Interviewer: The target is holo-[acyl-carrier-protein] synthase from Phycisphaerae: MIKLLNGIDLVEISRIKDMLEKHGEHFRRRVFTETEIKLAGDNRKTPEKLAGRFAAKEAVFKLLGTGLRGGMSWKDVETDADSLGRPVVNLYGQTAVRADQMRLTSISLSISHTSQIAAAYAVAGIEI

The starting minibinder is: EEIEKLDLPLDEEEKSLFRRFMKEYKPGGLTPEELEQAIDIFIFYLIKGPYPNPSSIKKFLNR

Predicted starting complex, target first:
Amino acid sequence: MIKLLNGIDLVEISRIKDMLEKHGEHFRRRVFTETEIKLAGDNRKTPEKLAGRFAAKEAVFKLLGTGLRGGMSWKDVETDADSLGRPVVNLYGQTAVRADQMRLTSISLSISHTSQIAAAYAVAGIEI
Amino acid sequence: EEIEKLDLPLDEEEKSLFRRFMKEYKPGGLTPEELEQAIDIFIFYLIKGPYPNPSSIKKFLNR
């Protein structure tokens, strides 16, 4: 029997844009992995791409039932892309430990956005 | 103050907000590990919280 766990998060793209304008590389390196920074590029679409990945981190924390206060870090959740451009979630640090303890399946992630909001939805299963 | 040693250099308005945030987060002082956690949660507040101001900090932390 498989129980489904999920998490969803919404991020205002303007808030990410403000952080990029104020803090640039310091913000990017604090929150995002090198892979995520590379995939987001450096163009007019970068804020929405990073907002989506920020939302993905929080969606995964919600799915795991813990987060920053539980000893996890922003870089412990990485959204990569497969050959089709579909999001792929990699877990590190305490997020990986938590997922192993739960015997979690791989995480399925979807990211979407409007001009103002980025959304991320994560779902995974555990055997009960 | 430990705020100047952070990897994320804050501007003067953000420093003022972060000092108030620290008082609400853990009034008795922070270990280095707790400080790194606090800055990550502060980043979360700046991106996801209500418009950053002193009155909104307590509301955000009590969620």

Designer: All structures and binding changes here are computed predictions, unconfirmed by measurement.

Interviewer: Can I order E36R+I41V without worrying about losing binding?

Designer: No, predicted binding drops. In the parent sequence, our best so far, E36 in helix 2 forms a salt bridge with target R30, and I41 rests against target L68. Arginine may repel R30, and valine offers less surface, but the variant has no reliable pose, and neither swap can be blamed alone.

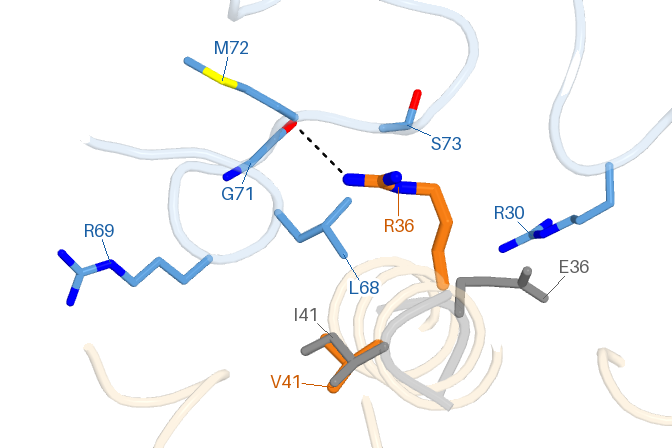
E36R+I41V near target R30 and L68, with old side chains gray, new ones orange and target residues blue. The close-ups each come from a single predicted structure, whose polar contacts are dashed; some don't hold up in repeat predictions, and the text doesn't count them.

Interviewer: Pick the word for the L46M variant's binding: stronger or weaker?

Designer: Neither; it is predicted to be about equal. Like leucine, methionine at this helix 2 position touches target M19 and hydrogen-bonds through its backbone to target R15. One sizeable hydrophobic side chain seems to stand in for the other. L46 stays.

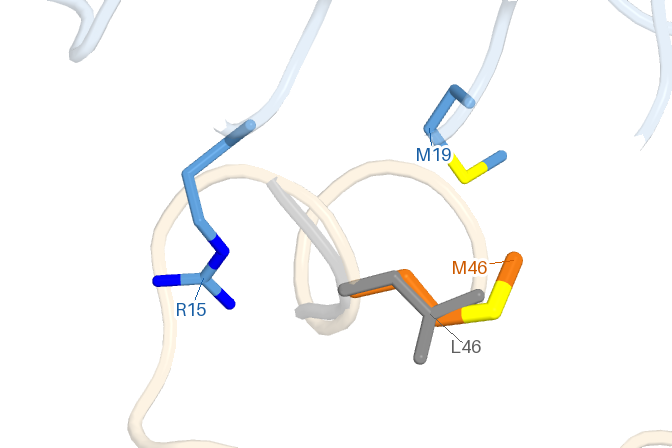
L46M beside target R15 and M19.

Interviewer: Is binding preserved, improved or reduced following Q37F+L61F?

Designer: Reduced, in the prediction. Binder Q37 hydrogen-bonds to the backbone of target L68, and the backbone of L61, in helix 3, bonds to target R69. Phenylalanine cannot make glutamine's side-chain bond, which may matter, but no dependable pose shows what either swap does.

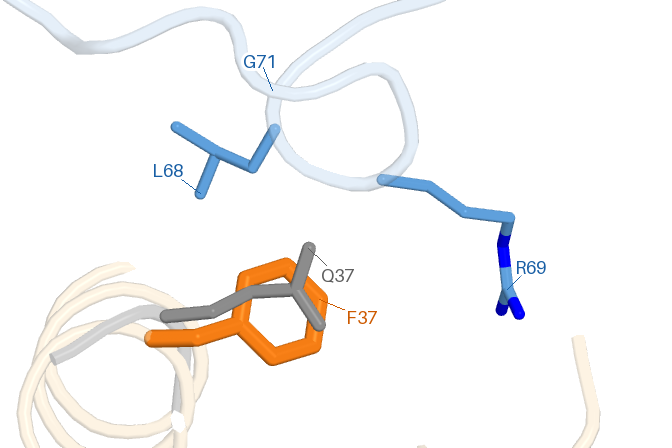
Q37F near target L68, R69 and G71.

Interviewer: True or false: L46G weakens binding.

Designer: True, predicted binding becomes far weaker, and the binder's placement is uncertain. Glycine removes the side chain that meets target M19 and tends to destabilize helices. Either could explain why methionine is tolerated here and glycine is not.

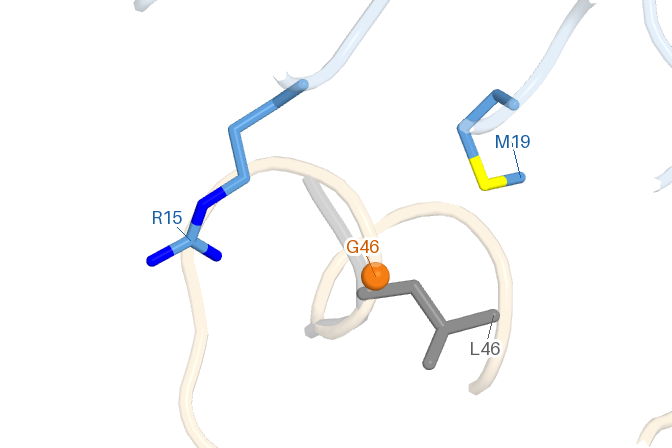
L46G beside target R15 and M19.

Interviewer: Should I47L be considered a downgrade from the parent sequence?

Designer: Yes, a predicted downgrade. Binder I47 sits in a hydrophobic patch formed by target I16, M19, F27 and F54. Leucine keeps those partners and adds contact with target R15, so the contacts don't explain the loss. Isoleucine's branching may simply fit better.

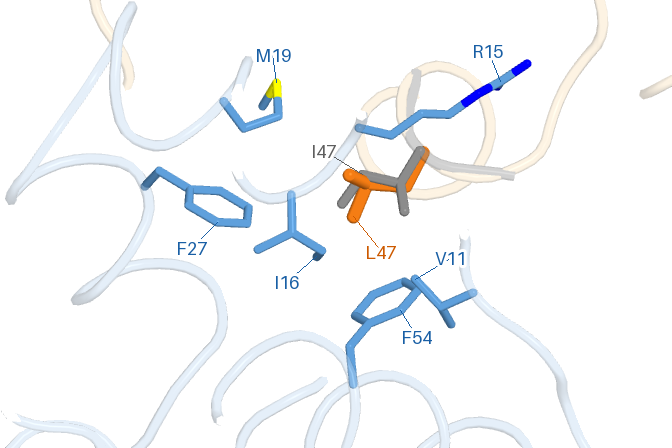
I47L among target R15, I16, M19, F27 and F54.

Interviewer: Can I order Y45Q without losing binding?

Designer: No, binding is expected to drop. Both side chains only graze target R15, but neighboring binder F44 loses contact with target F54. Tyrosine might help position helix 2, though that is an inference.

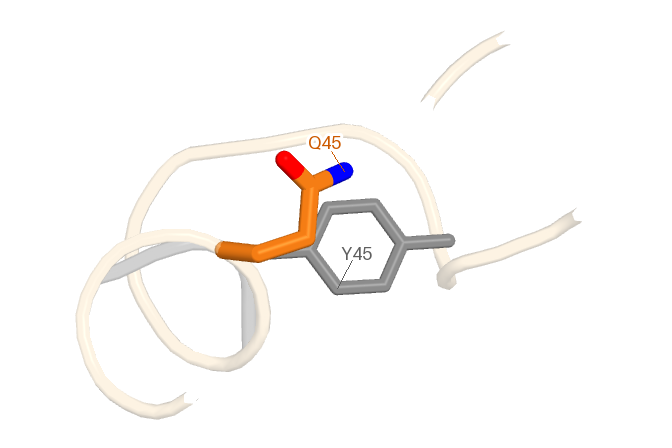
Y45Q, with no target residue close enough to be drawn.

Interviewer: Stronger or weaker with F44M?

Designer: Neither; modelled binding is about equal, so F44 stays. Phenylalanine lies against target F54, E58 and W74, and methionine trades F54 for target L68. Binder I41 and Y45 gain contacts with target R69, while binder G49 and L61 lose their backbone bonds to the target. The ring appears dispensable.

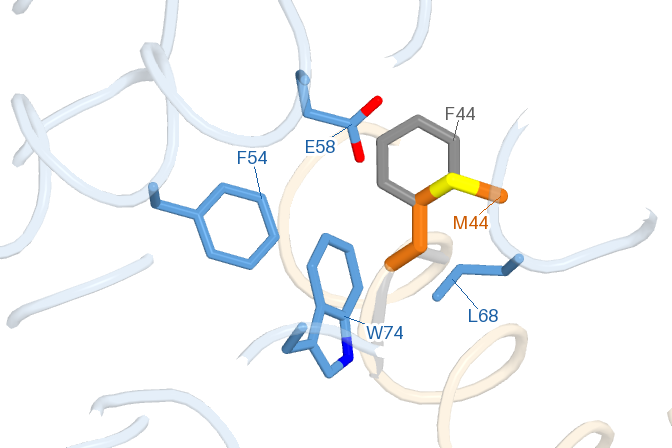
F44M among target F54, E58, L68 and W74.

Interviewer: Does D40F+L61W preserve, improve or reduce binding?

Designer: It reduces predicted binding. Binder D40 forms a salt bridge with target R30 and nestles against target L68 and W74. Phenylalanine removes that charge, while tryptophan adds bulk where the binder's backbone bonds to target R69. No trustworthy pose emerges, and either swap could be responsible.

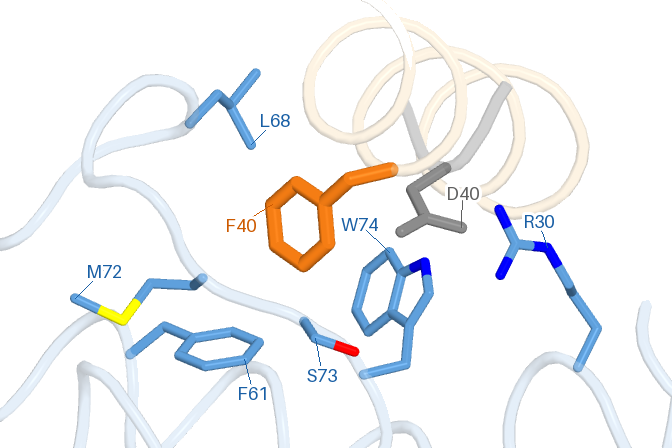
D40F near target R30, L68 and W74.

Interviewer: True or false: I39D+G49E makes a weaker binder.

Designer: True, by prediction. Binder position 39 exchanges its packing against target R30 for a hydrogen bond to target H26, and binder E36 loses its salt bridge. Loop position 49 keeps its backbone bond to target R15. The disruption around R30 is a plausible cause, but the swaps aren't separated.

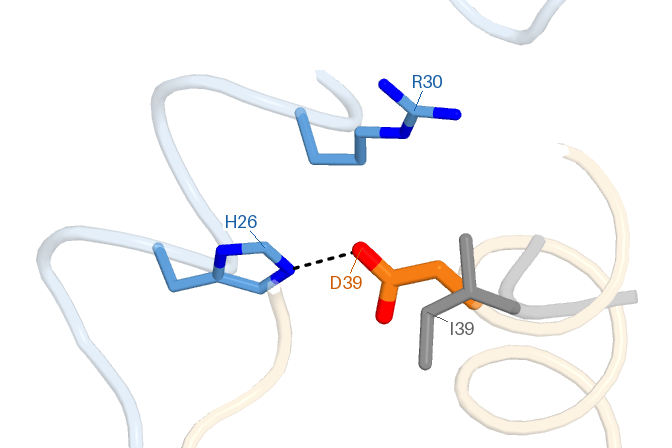
I39D beside target H26 and R30.

Interviewer: Is I39L a downgrade from the parent sequence?

Designer: No, a predicted upgrade, and it is carried forward. Leucine still leans on target R30, and binder D7 gains a salt bridge to that arginine. A differently shaped hydrocarbon may support the arginine's long stem while leaving its charged tip available to acidic partners.

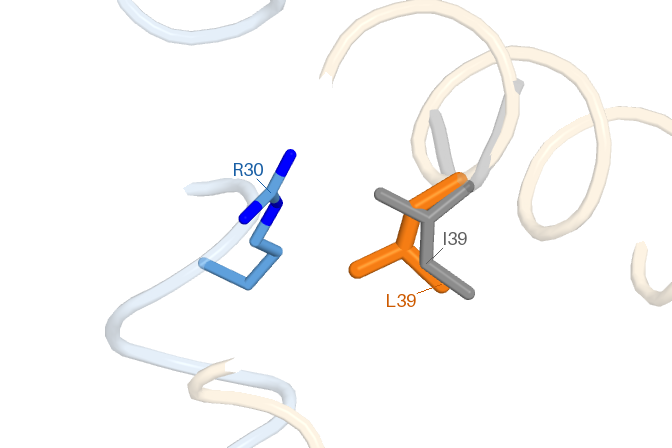
I39L beside target R30.

Interviewer: Can I add D7T+I47W without worrying about binding?

Designer: No, predicted binding falls sharply. Threonine replaces binder D7's salt bridge to target R30 with a hydrogen bond and loses the backbone bond to target H26. Tryptophan keeps I47's partners, but binder I43 and L46 lose touch with target V31 and M19, respectively. The large ring may be wedging the helix away.

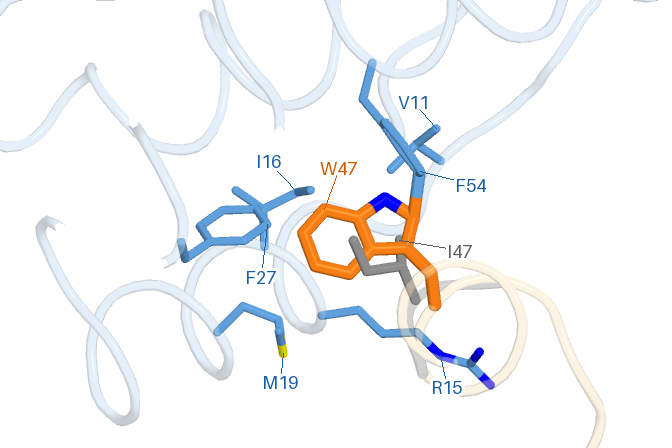
I47W among target I16, M19, F27 and F54.

Interviewer: Which word fits D7G+I47H: stronger or weaker?

Designer: Weaker, by a wide predicted margin. There is no reliable pose, so I can only reason from chemistry. Glycine cannot form the salt bridge to target R30, and histidine brings a polar ring to the hydrophobic patch that I47 occupies.

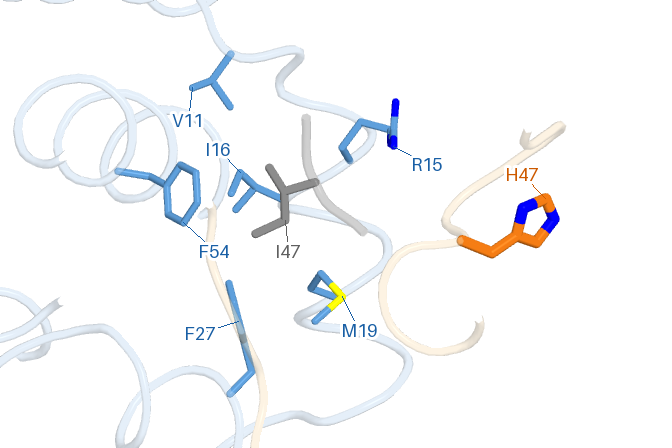
I47H laid onto the parent sequence's pose, among target I16, M19, F27 and F54.

Interviewer: Is binding preserved, improved or reduced following L8F+G49V?

Designer: Improved, as modelled, and both swaps join the parent sequence. Binder loop residue L8 touches target H23, H26 and F27, and phenylalanine reaches R30 as well. Valine keeps the backbone bond to target R15. Binder I41 and I43 gain packing with target R69 and F27, respectively, although binder D7 loses its bonds to the target and D40 its backbone bond to target W74. Broader packing may outweigh those losses, but neither swap earns the credit alone.

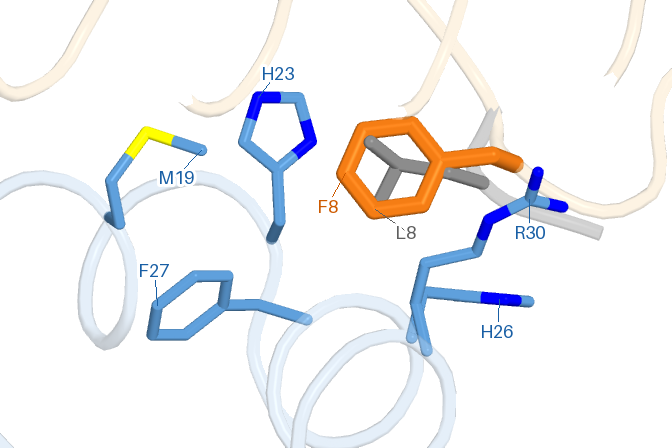
L8F near target H23, H26, F27 and R30.

Interviewer: True or false: E4D+F44A weakens binding.

Designer: False, predicted binding becomes stronger, and both swaps are kept. Binder position 4 makes no lasting target contact either way. Alanine at 44 retains target W74 but gives up F54 and E58, so the contacts don't explain the gain. A small side chain might let helix 2 settle more comfortably, though E4D could also contribute.

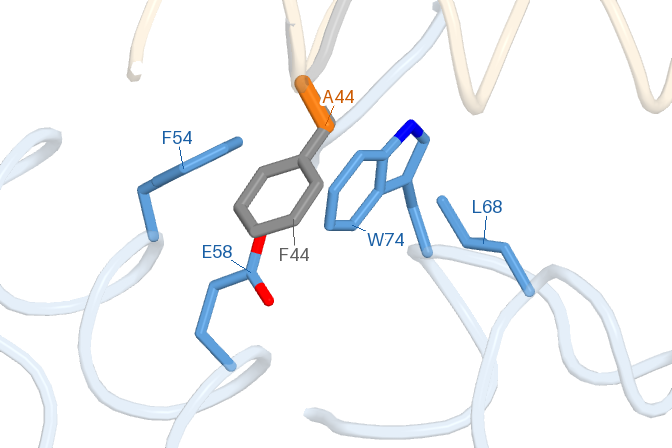
F44A near target F54, E58, L68 and W74.

Interviewer: Should we count D11S+Q37K as a downgrade?

Designer: No, essentially a lateral move in the prediction, so the parent sequence stands. Binder positions 11 and 14 both lose salt bridges to target K22. Lysine at 37 lies against target L68 and bonds to the backbone of target M72 instead of L68's, while binder I43 and L46 gain contact with target M19. Gains and losses may cancel.

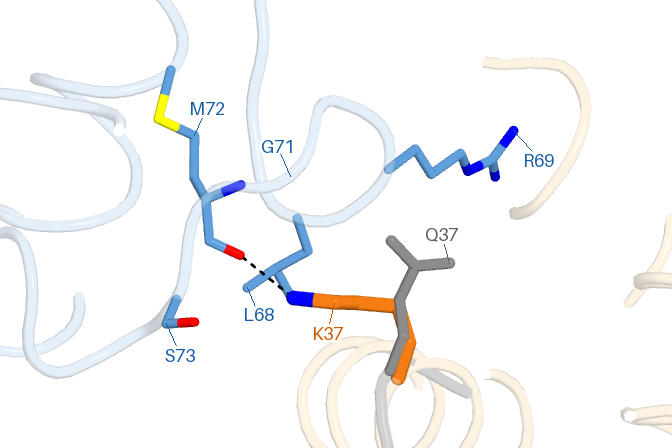
Q37K near target L68, R69 and M72.

Interviewer: Can I order D40P+L61K and expect to keep binding?

Designer: No, computed binding drops steeply. Proline loses the salt bridge to target R30, binder L39 loses its packing there, and binder E36 and Q37 lose hydrogen bonds to the target. That pattern suggests proline distorts helix 2. Lysine at 61 also gives up the backbone bond to target R69 and only brushes it, so both swaps may hurt.

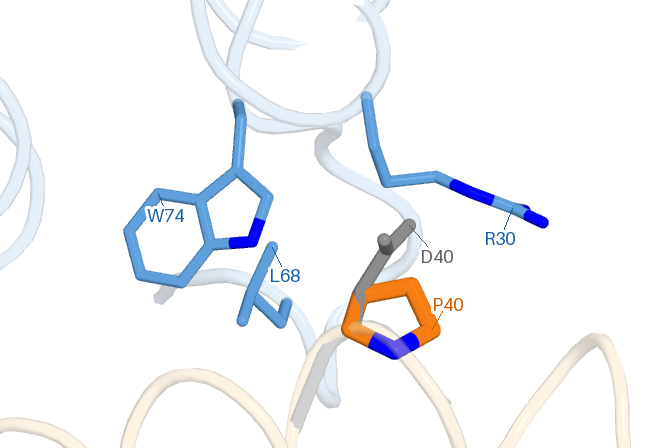
D40P near target R30, L68 and W74.

Interviewer: Stronger or weaker for Q37G+F60R?

Designer: Far weaker, the prediction says. Glycine loses the hydrogen bond to target L68's backbone and may loosen helix 2, even though binder D40 gains a bond to target W74. Position 60, in helix 3, has no consistent target contact before or after, so any harm from arginine might come through the binder's own fold.

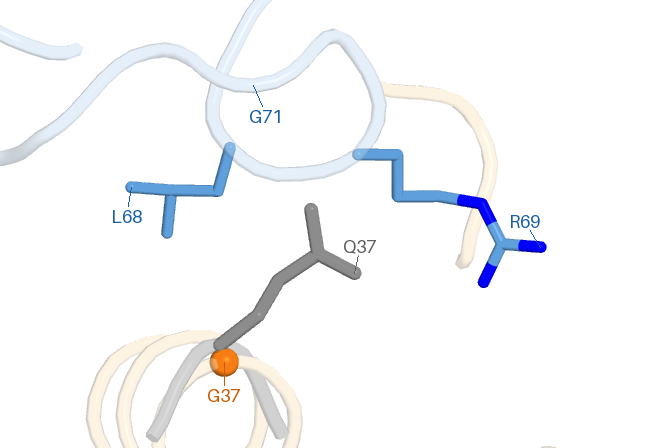
Q37G near target L68, R69 and G71.

Interviewer: Which variant ranks best overall?

Designer: The one carrying E4D+L8F+I39L+F44A+G49V. Its predicted binding is far better than the starting sequence's, and its interface is modelled with confidence.

Its sequence is: EEIDKLDFPLDEEEKSLFRRFMKEYKPGGLTPEELEQALDIFIAYLIKVPYPNPSSIKKFLNR

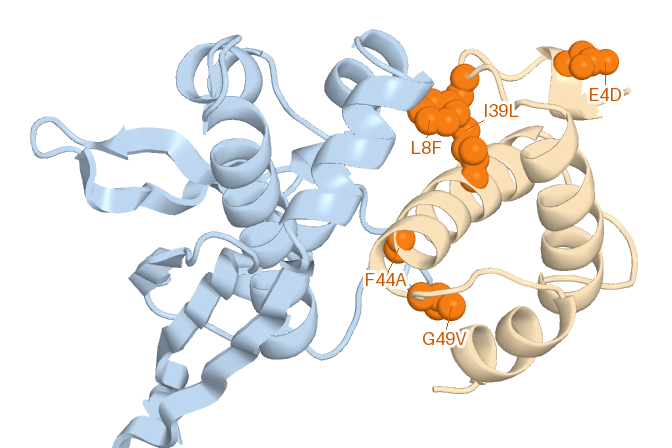
The final complex, with the target pale blue, the binder pale orange and side chains that differ from the start as orange spheres.

Interviewer: What does this target want from a binder?

Designer: The predictions favor an interface carried by helix 2. They prefer isoleucine at binder position 47, against target I16, M19, F27 and F54, with leucine or methionine at 46 and tyrosine over glutamine at 45. Around target R30, they favor acidic E36 and D40 with leucine at 39. The best variant also has binder Q37 bonding to target L68's backbone, I41 resting on that same residue, and K48 pairing with target D9, though K48 is never varied. Aromatic F8, small A44 and V49 suit the binder too, on evidence from paired swaps.

The predictions argue against glycine at 46 and even leucine at 47. With less certainty about individual causes, they also disfavor rings at 47, glycine or proline elsewhere in helix 2, and removing the helix's acids that face target R30.